Mutating an antibody Fv against a Chitinimonas antitoxin protein

The target was the antitoxin Xre/MbcA/ParS toxin-binding domain-containing protein from Chitinimonas.

Target sequence: MDESNHEEALTLPLLAYAAKVLGSEDKARAWLESHNAVLGGKPVDVAAGVDGESRVRAVLLKIEHGMSV

Starting Fv, with heavy chain (HC) and light chain (LC) each numbered sequentially: VH: EVKLVESGGGLVKPGGSLKLSCAASGFTFSDYDMSWVRQSPEKRLEWVAEVHESGKYTYYPDTVTGRFTISRDNAKNILYLEMSSLRSEDTAMYYCTRDLIQLGVPVALEYWGQGTLVTVSA VL: DILLTQSPASLSASVGETVTITCRASENVKKRLAWYQQKQGKSPQLLVYNADNLAEGVPSRFSGSGSDTQFSLKINTLQPEDFGTYYCQHTKGDVRTFGGGTKLEIK

Modelled complex:
């Protein structure tokens, strides 16, 4: 993993990081607003909860570097 | 049983328009992103449109942007493709497809209909 | 757009042989690559997603491998029903593209 990319996963605003990972702002908004089974809700709603943003970022990191079921 | 049935294909002159429909059944339609894929007479496959499960977000390649519009009616379980300014290179079999989603991301086209033929000829 | 180059364009093989088809991407697509099989007169069917995950119902003689820009589909012990055309597709970003296809014919 590139050190620069790992730092962006921790420091970019969530929408910007999602757009980087998913390929566009529209893809990011669609993803954030759709029910996500791994998170148990919409990422935008999960991110507002306790520890929620870190959980959402962890899923984005998994998408960025390798997807498995 | 997932079932996707396309209709609305036919013969049209260059510059004309057509609207394709895809009737979906056997799954909860509003839970899935949907796509259209076409196959040319030379058997090349081209993805030409995708719509988010909500209907709010759509995506197109440059080859059809501005000419094709994907939409969906989640109450009727129908996917649409409106095509305008048709060209001879748009001649193809048009397939309705359902996306496979993992971690909220489309990763493949899981189910395909049988297709509807569009022929653009003078 | 990301260009996918499949090779070979066509391939002749006998039942029982093992074959490998390749797909090269013009940019890094990570593992966002799928494989499809199309038999004569039929719609394409999903074989592999995420480079190496078999779709449901696909026989274990099929396997996908690779990442980033270099991918392969391997078919062990070819069966008569395996002849047809194989396509790769990436799903990175807004636009998805297919490879040009590899036609697998009976020798």
């Amino acid at each position: 993993m590139d050190e620069s990319n790992h730092e962006e996963a921790l420091t970019l605003p969530l929408l910007a990081y999602a757009a980087k990972v998913l390929g566009s702002e529209d893809k990011a908004r669609a993803w954030l607003e759709s029910h996500n089974a791994v998170l148990g809700g919409k990422p935008v709603d999960v991110a507002a909860g306790v520890d929620g943003e870190s959980r959402v970022r962890a899923v984005l990191l998994k998408i960025e570097h390798g997807m498995s079921v | 049983e997932v079932k996707l049935v396309e209709s609305g294909g036919g013969l049209v002159k260059p510059g004309g328009s057509l609207k394709l429909s895809c009737a979906a059944s056997g799954f909860t339609f509003s839970d899935y992103d949907m796509s259209w894929v076409r196959q040319s007479p030379e058997k090349r496959l081209e993805w030409v449109a995708e719509v988010h499960e909500s209907g709010k977000y759509t995506y197109y390649p440059d080859t059809v942007t501005g000419r094709f519009t994907i939409s969906r009616d989640n109450a009727k379980n129908i996917l649409y493709l409106e095509m305008s300014s048709l060209r001879s290179e748009d001649t193809a079999m048009y397939y309705c497809t359902r996306d496979l989603i993992q971690l909220g991301v489309p990763v493949a086209l899981e189910y395909w209909g049988q297709g509807t033929l569009v022929t653009v000829s003078a | 757009d990301i260009l996918l180059t499949q090779s070979p364009a066509s391939l002749s093989a006998s039942v029982g042989e093992t074959v490998t088809i390749t797909c090269r991407a013009s940019e890094n697509v990570k593992k966002r690559l799928a494989w499809y099989q199309q038999k004569q007169g039929k719609s394409p069917q999903l074989l592999v997603y995420n480079a190496d995950n078999l779709a449901e119902g696909v026989p274990s003689r099929f396997s996908g491998s690779g990442s980033d820009t270099q991918f392969s589909l391997k078919i062990n012990t070819l069966q008569p029903e395996d002849f047809g055309t194989y396509y790769c597709q990436h799903t990175k970003g807004d636009v998805r593209t297919f490879g040009g296809g590899t036609k697998l014919e009976i020798k």

All structures and binding outcomes here were computed rather than measured.

The first candidate combined HC Glu50 to Asp, HC Leu103 to Tyr and LC Asp94 to Ala. Predicted affinity fell, so the starting design remained the parent, the best design so far. HC Asp50 kept the salt bridge to target Lys27, and HC Tyr103 kept leucine's contacts while adding target Met67. LC Ala94, however, could not hydrogen-bond to target Ser24. That loss may have mattered, although the mutations were not separated.

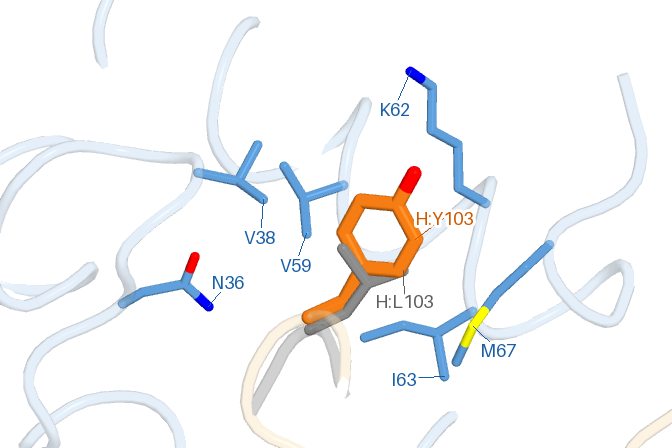
HC Leu103 to Tyr near target Val38, Ile63 and Met67, with the old side chain gray, the new one orange and target residues blue. These views use one predicted model apiece and draw its polar contacts as dashes; the description keeps to bonds found in a majority of the models.

LC Arg32 to Phe raised predicted affinity and was carried forward. Both side chains lay against target Met67, so the gain came without a new partner. An uncharged ring plausibly suited this hydrophobic surface better than arginine, whose charge is costly to shield from water.

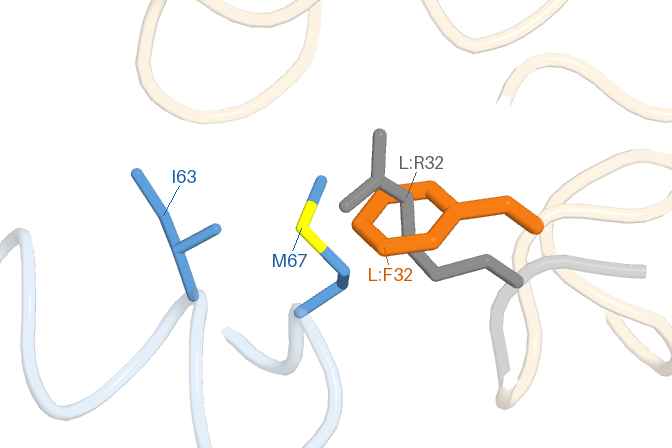
LC Arg32 to Phe beside target Ile63 and Met67.

Next came LC Lys92 to Phe, which was expected to help and joined the parent. Lysine had made no lasting contact, whereas the ring settled against target Leu22 and Gly23. HC Val105 also gained contact with target Leu22, and LC Lys30 with target Val21. Covering this nonpolar patch probably outweighed the contacts lost from HC CDR2.

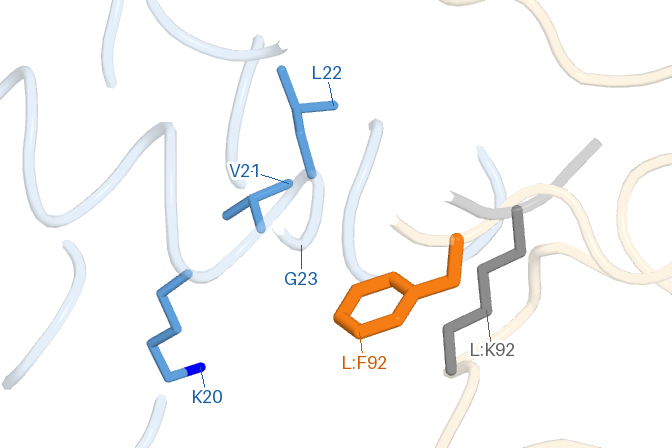
LC Lys92 to Phe beside target Leu22 and Gly23.

With HC Gly104 to Val, LC Lys30 to Trp and LC Phe92 to Tyr together, predicted affinity dropped, and the parent stayed. HC Val104 pressed against target Trp31 and Asn36, but neighboring HC Leu103 lost its backbone hydrogen bond to target Asn36 and its contact with target Val38. LC Trp30 gave up lysine's salt bridge to target Glu64 and only grazed the surface. LC Tyr92 retained the ring contacts and added a hydrogen bond to the backbone of target Lys20. Loop crowding or the missing salt bridge could explain the decline.

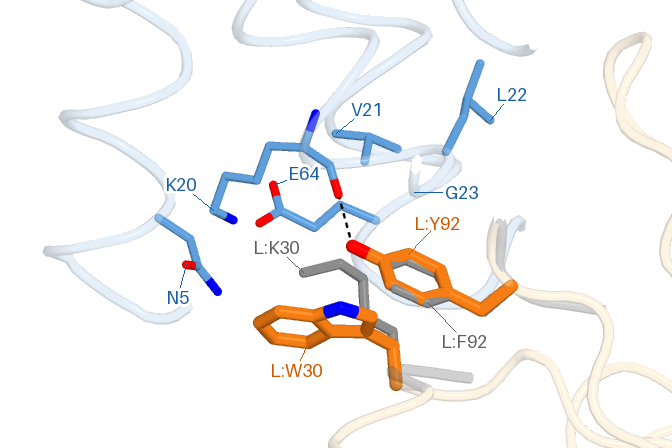
LC Phe92 to Tyr and LC Lys30 to Trp near target Lys20, Leu22 and Glu64.

Another candidate carried HC Glu53 to Leu, HC Gln102 to Asn and LC Asp94 to Ser. Predicted affinity rose, making this the parent. Where glutamine had found no stable partner, the shorter HC Asn102 hydrogen-bonded to the backbone of target Met67 and Val69 and rested against target Ser68. LC Ser94 kept the bond to target Ser24 without placing a negative charge near target Asp26, while HC Leu53 made no persistent contact. Securing the target's C-terminal tail seemed the likeliest contribution, but it was not isolated.

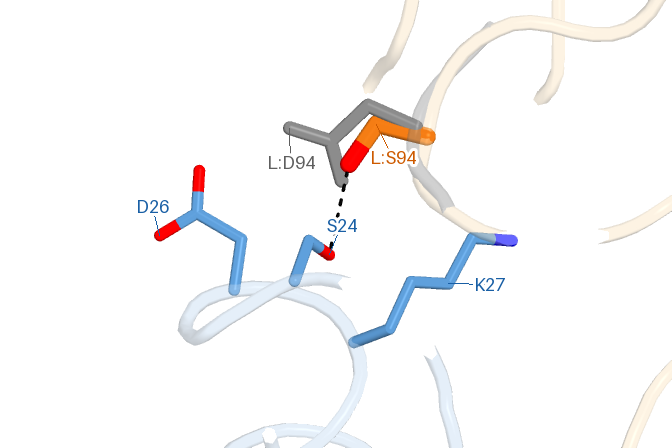
LC Asp94 to Ser near target Ser24, Asp26 and Lys27.

Reverting LC Ser94 to Asp left predicted affinity about level, and the parent kept serine. Both residues hydrogen-bonded to target Ser24. Charge here apparently mattered little, which pointed to the HC mutations as the source of the preceding gain.

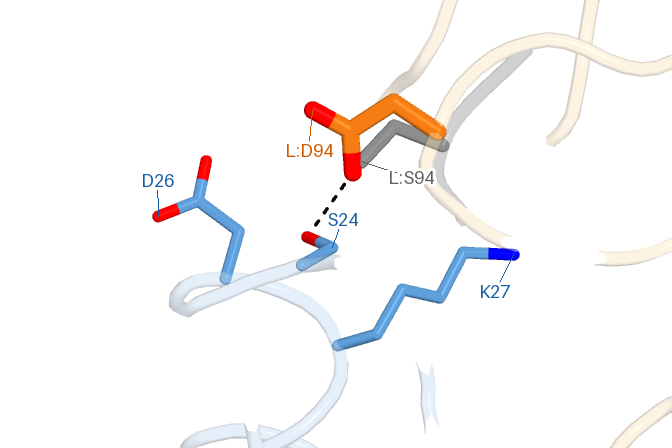
LC Ser94 to Asp near target Ser24, Asp26 and Lys27.

HC Tyr57 to Phe was expected neither to help nor to hurt, and was not adopted. Removing the hydroxyl erased a hydrogen bond to target Glu33 but preserved contact with target Ala30. The bond may have been worth little because water could replace it.

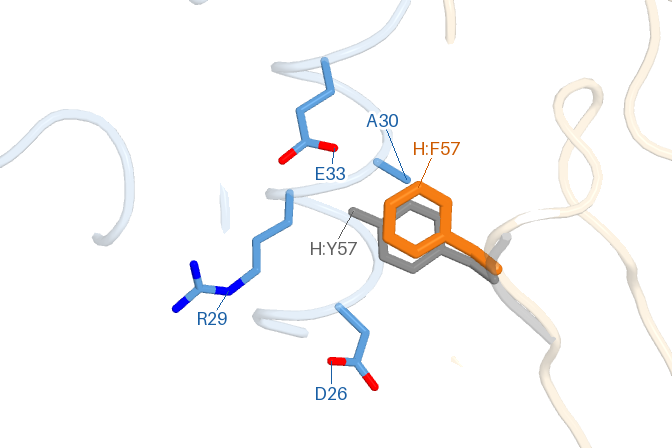
HC Tyr57 to Phe beside target Ala30 and Glu33.

For LC Arg96 to Gln, predicted affinity hardly moved, so arginine stayed. Glutamine removed a positive charge close to target Lys27 and only brushed that residue. The repulsion may already have been offset by HC Glu50, which paired with the same lysine.

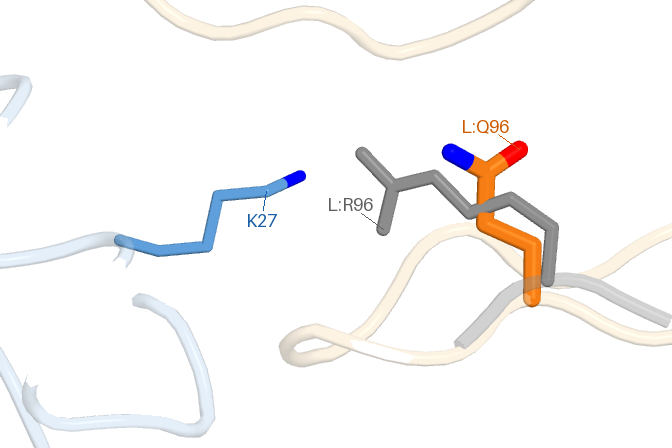
LC Arg96 to Gln beside target Lys27.

HC Leu103 to Tyr, now tried alone, made no appreciable difference to predicted affinity and was set aside. The backbone hydrogen bonds to target Trp31 and Asn36 persisted, as did packing against target Val38, Lys62, Ile63 and Val69. The ring also reached target Val59 and Ser68, but leucine apparently filled the site well enough.

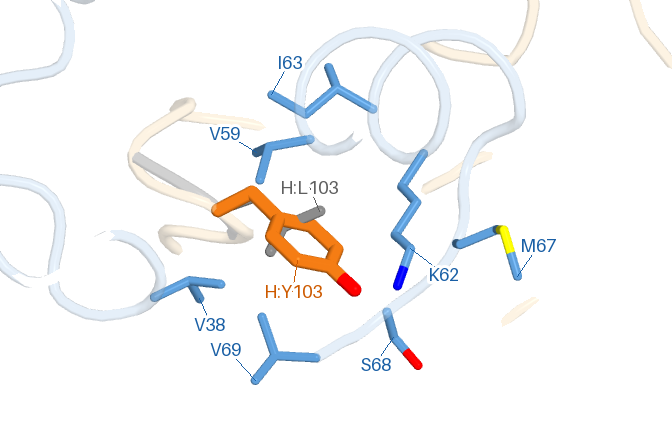
HC Leu103 to Tyr among target Val38, Val59, Ile63 and Val69.

The next candidate combined HC Asn102 to Gln, LC Phe32 to Arg and LC Phe92 to Lys. Predicted affinity fell sharply, and the parent was retained. HC Gln102 lost the hydrogen bonds to the target's tail. LC Arg32 lay against target Gly66, whereas the parent's ring had covered target Ile63, and LC Lys92 left target Leu22 and Gly23. The salt bridge from LC Lys30 to target Glu64 also disappeared. These reversions supported the joint importance of the three positions without ranking them.

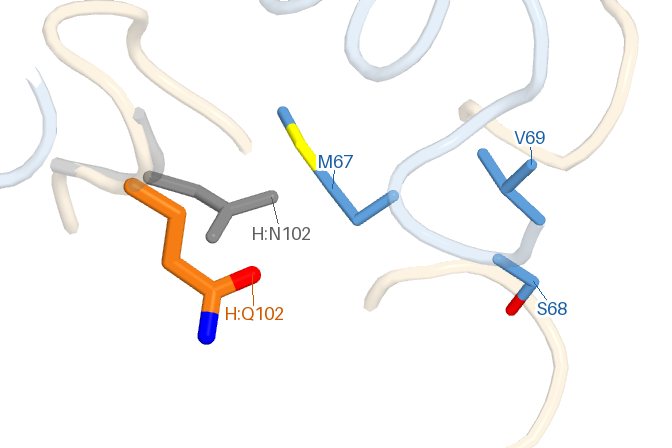
HC Asn102 to Gln beside target Met67, Ser68 and Val69.

Changing HC Tyr57 to Pro gave much the same predicted affinity, and the parent stood. Proline still touched target Ala30 but could not hydrogen-bond to target Glu33. Even the aromatic ring therefore seemed dispensable here.

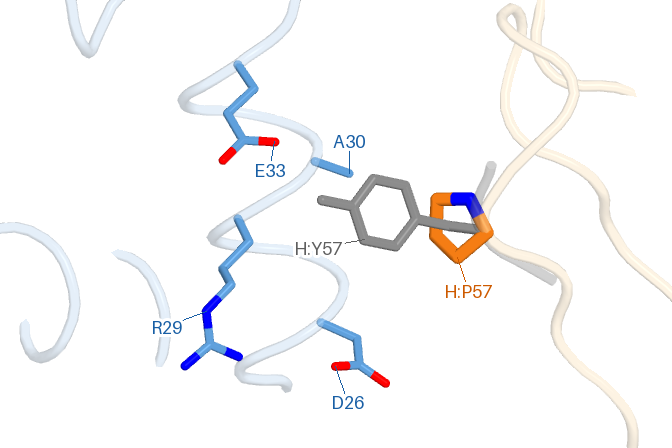
HC Tyr57 to Pro beside target Ala30 and Glu33.

Together, HC Tyr59 to Phe, HC Leu103 to Trp and LC Lys31 to Arg were expected to hurt, and none was kept. HC Phe59 still lay against target Lys27 and added target Asp26, while LC Arg31 made looser contact with target His65 and Gly66. HC Trp103 preserved the backbone bonds and reached target Val59 and Met67, but lost target Val69. Meanwhile, HC Asn102 lost its hold on the target's tail. The bulky indole may have displaced that tail, though the other mutations could have contributed.

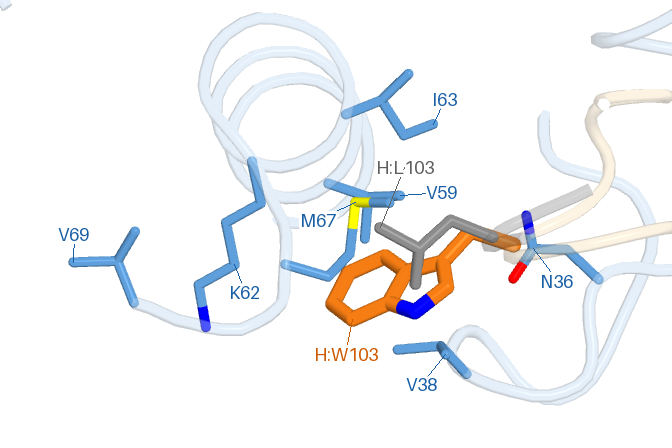
HC Leu103 to Trp among target Val59, Ile63, Met67 and Val69.

HC Glu50 to Pro lowered predicted affinity and was discarded. The salt bridge to target Lys27 vanished, along with the packing of HC Tyr59 against that lysine. A new hydrogen bond from the LC Thr91 backbone to target Lys27 evidently did not compensate. Losing the charge pair was a plausible cause, although proline can also distort a beta strand.

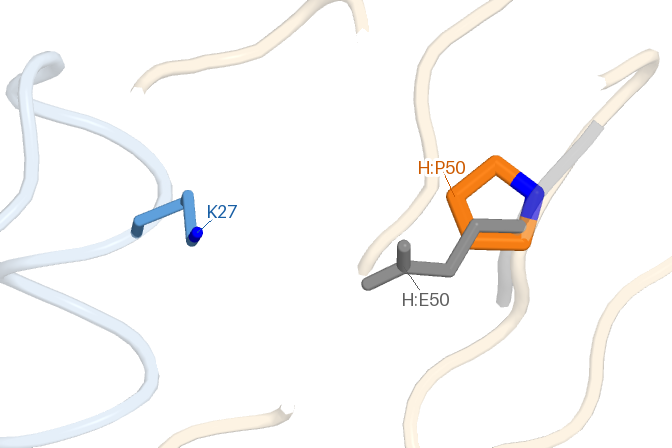
HC Glu50 to Pro beside target Lys27.

After HC Leu103 to Phe, predicted affinity was essentially unchanged, and leucine remained. Like tyrosine, phenylalanine preserved the backbone bonds and added target Val59 and Ser68 to the existing contacts. Neither ring appeared to offer an advantage over leucine.

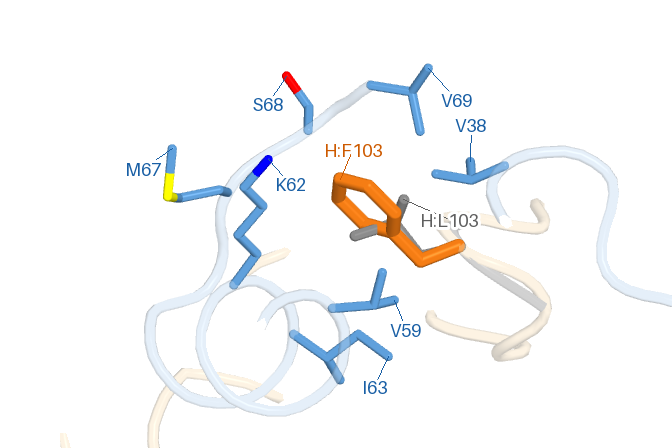
HC Leu103 to Phe among target Val38, Val59, Ile63 and Val69.

HC Tyr57 to Arg held predicted affinity roughly steady and was not carried forward. Arginine formed salt bridges with target Asp26 and Glu33, hydrogen-bonded to that aspartate's backbone, and lay along target Arg29 and Ala30. These contacts looked richer than tyrosine's and did not explain the flat outcome.

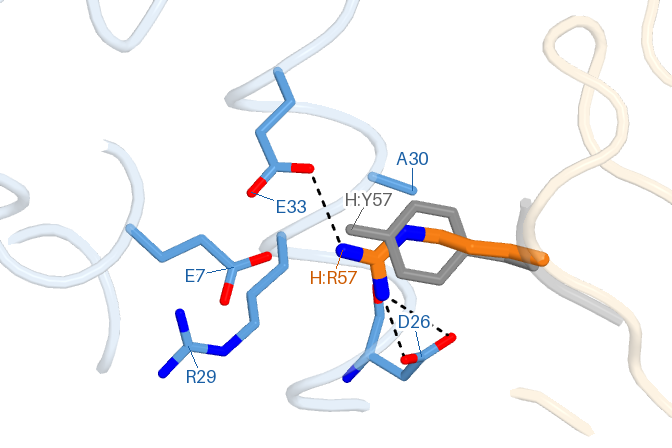
HC Tyr57 to Arg near target Asp26, Arg29, Ala30 and Glu33.

LC Asn28 to His was predicted to be neutral, leaving the parent in place. Neither side chain engaged the target consistently, as would be expected for a position outside the interface.

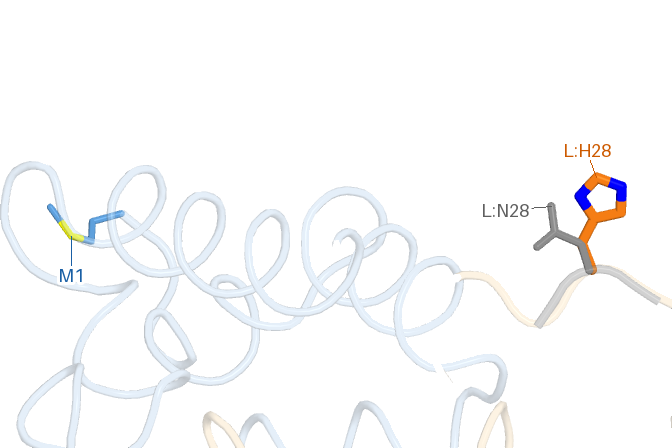
LC Asn28 to His, shown with target Met1.

The best design overall was the fifth candidate, carrying HC Glu53 to Leu, HC Gln102 to Asn, LC Arg32 to Phe, LC Lys92 to Phe and LC Asp94 to Ser. Its predicted affinity was far above that of the start, and its interface was modelled with confidence.

Final sequence: VH: EVKLVESGGGLVKPGGSLKLSCAASGFTFSDYDMSWVRQSPEKRLEWVAEVHLSGKYTYYPDTVTGRFTISRDNAKNILYLEMSSLRSEDTAMYYCTRDLINLGVPVALEYWGQGTLVTVSA VL: DILLTQSPASLSASVGETVTITCRASENVKKFLAWYQQKQGKSPQLLVYNADNLAEGVPSRFSGSGSDTQFSLKINTLQPEDFGTYYCQHTFGSVRTFGGGTKLEIK

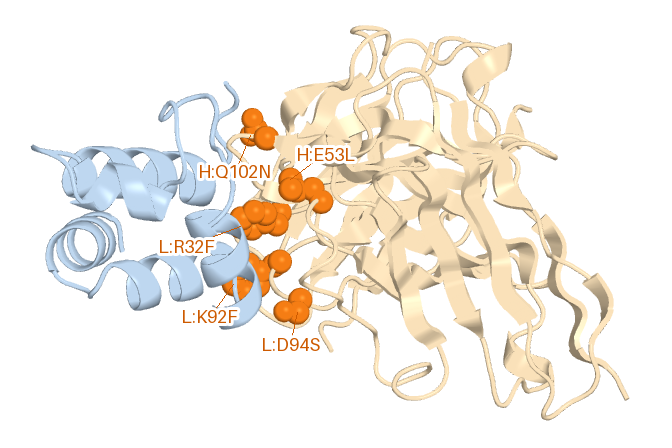
The final complex, with the target pale blue, the binder pale orange and side chains that differ from the start as orange spheres.

Against this target, the predictions favored phenylalanine at LC 32 and LC 92, covering nonpolar surface around target Ile63 and Leu22, and each was supported by a single mutation. They also favored asparagine at HC 102 to hydrogen-bond to the target's tail, though that evidence came from combined mutations. HC 103 contributed backbone bonds to target Trp31 and Asn36 plus hydrophobic packing, with leucine, phenylalanine and tyrosine serving about equally. An acidic residue at HC 50 facing target Lys27 appeared worth preserving. So, less certainly, did lysine at LC 30 facing target Glu64 and a hydrogen-bonding residue at LC 94 facing target Ser24.

The predictions argued against long, positively charged side chains at LC 32 and LC 92 and against proline at HC 50. Tryptophan at HC 103 and valine at HC 104 were suspect because each accompanied the loss of a neighbor's hydrogen bonding. HC 57, LC 28 and LC 96 tolerated the substitutions tried, but offered no predicted gain.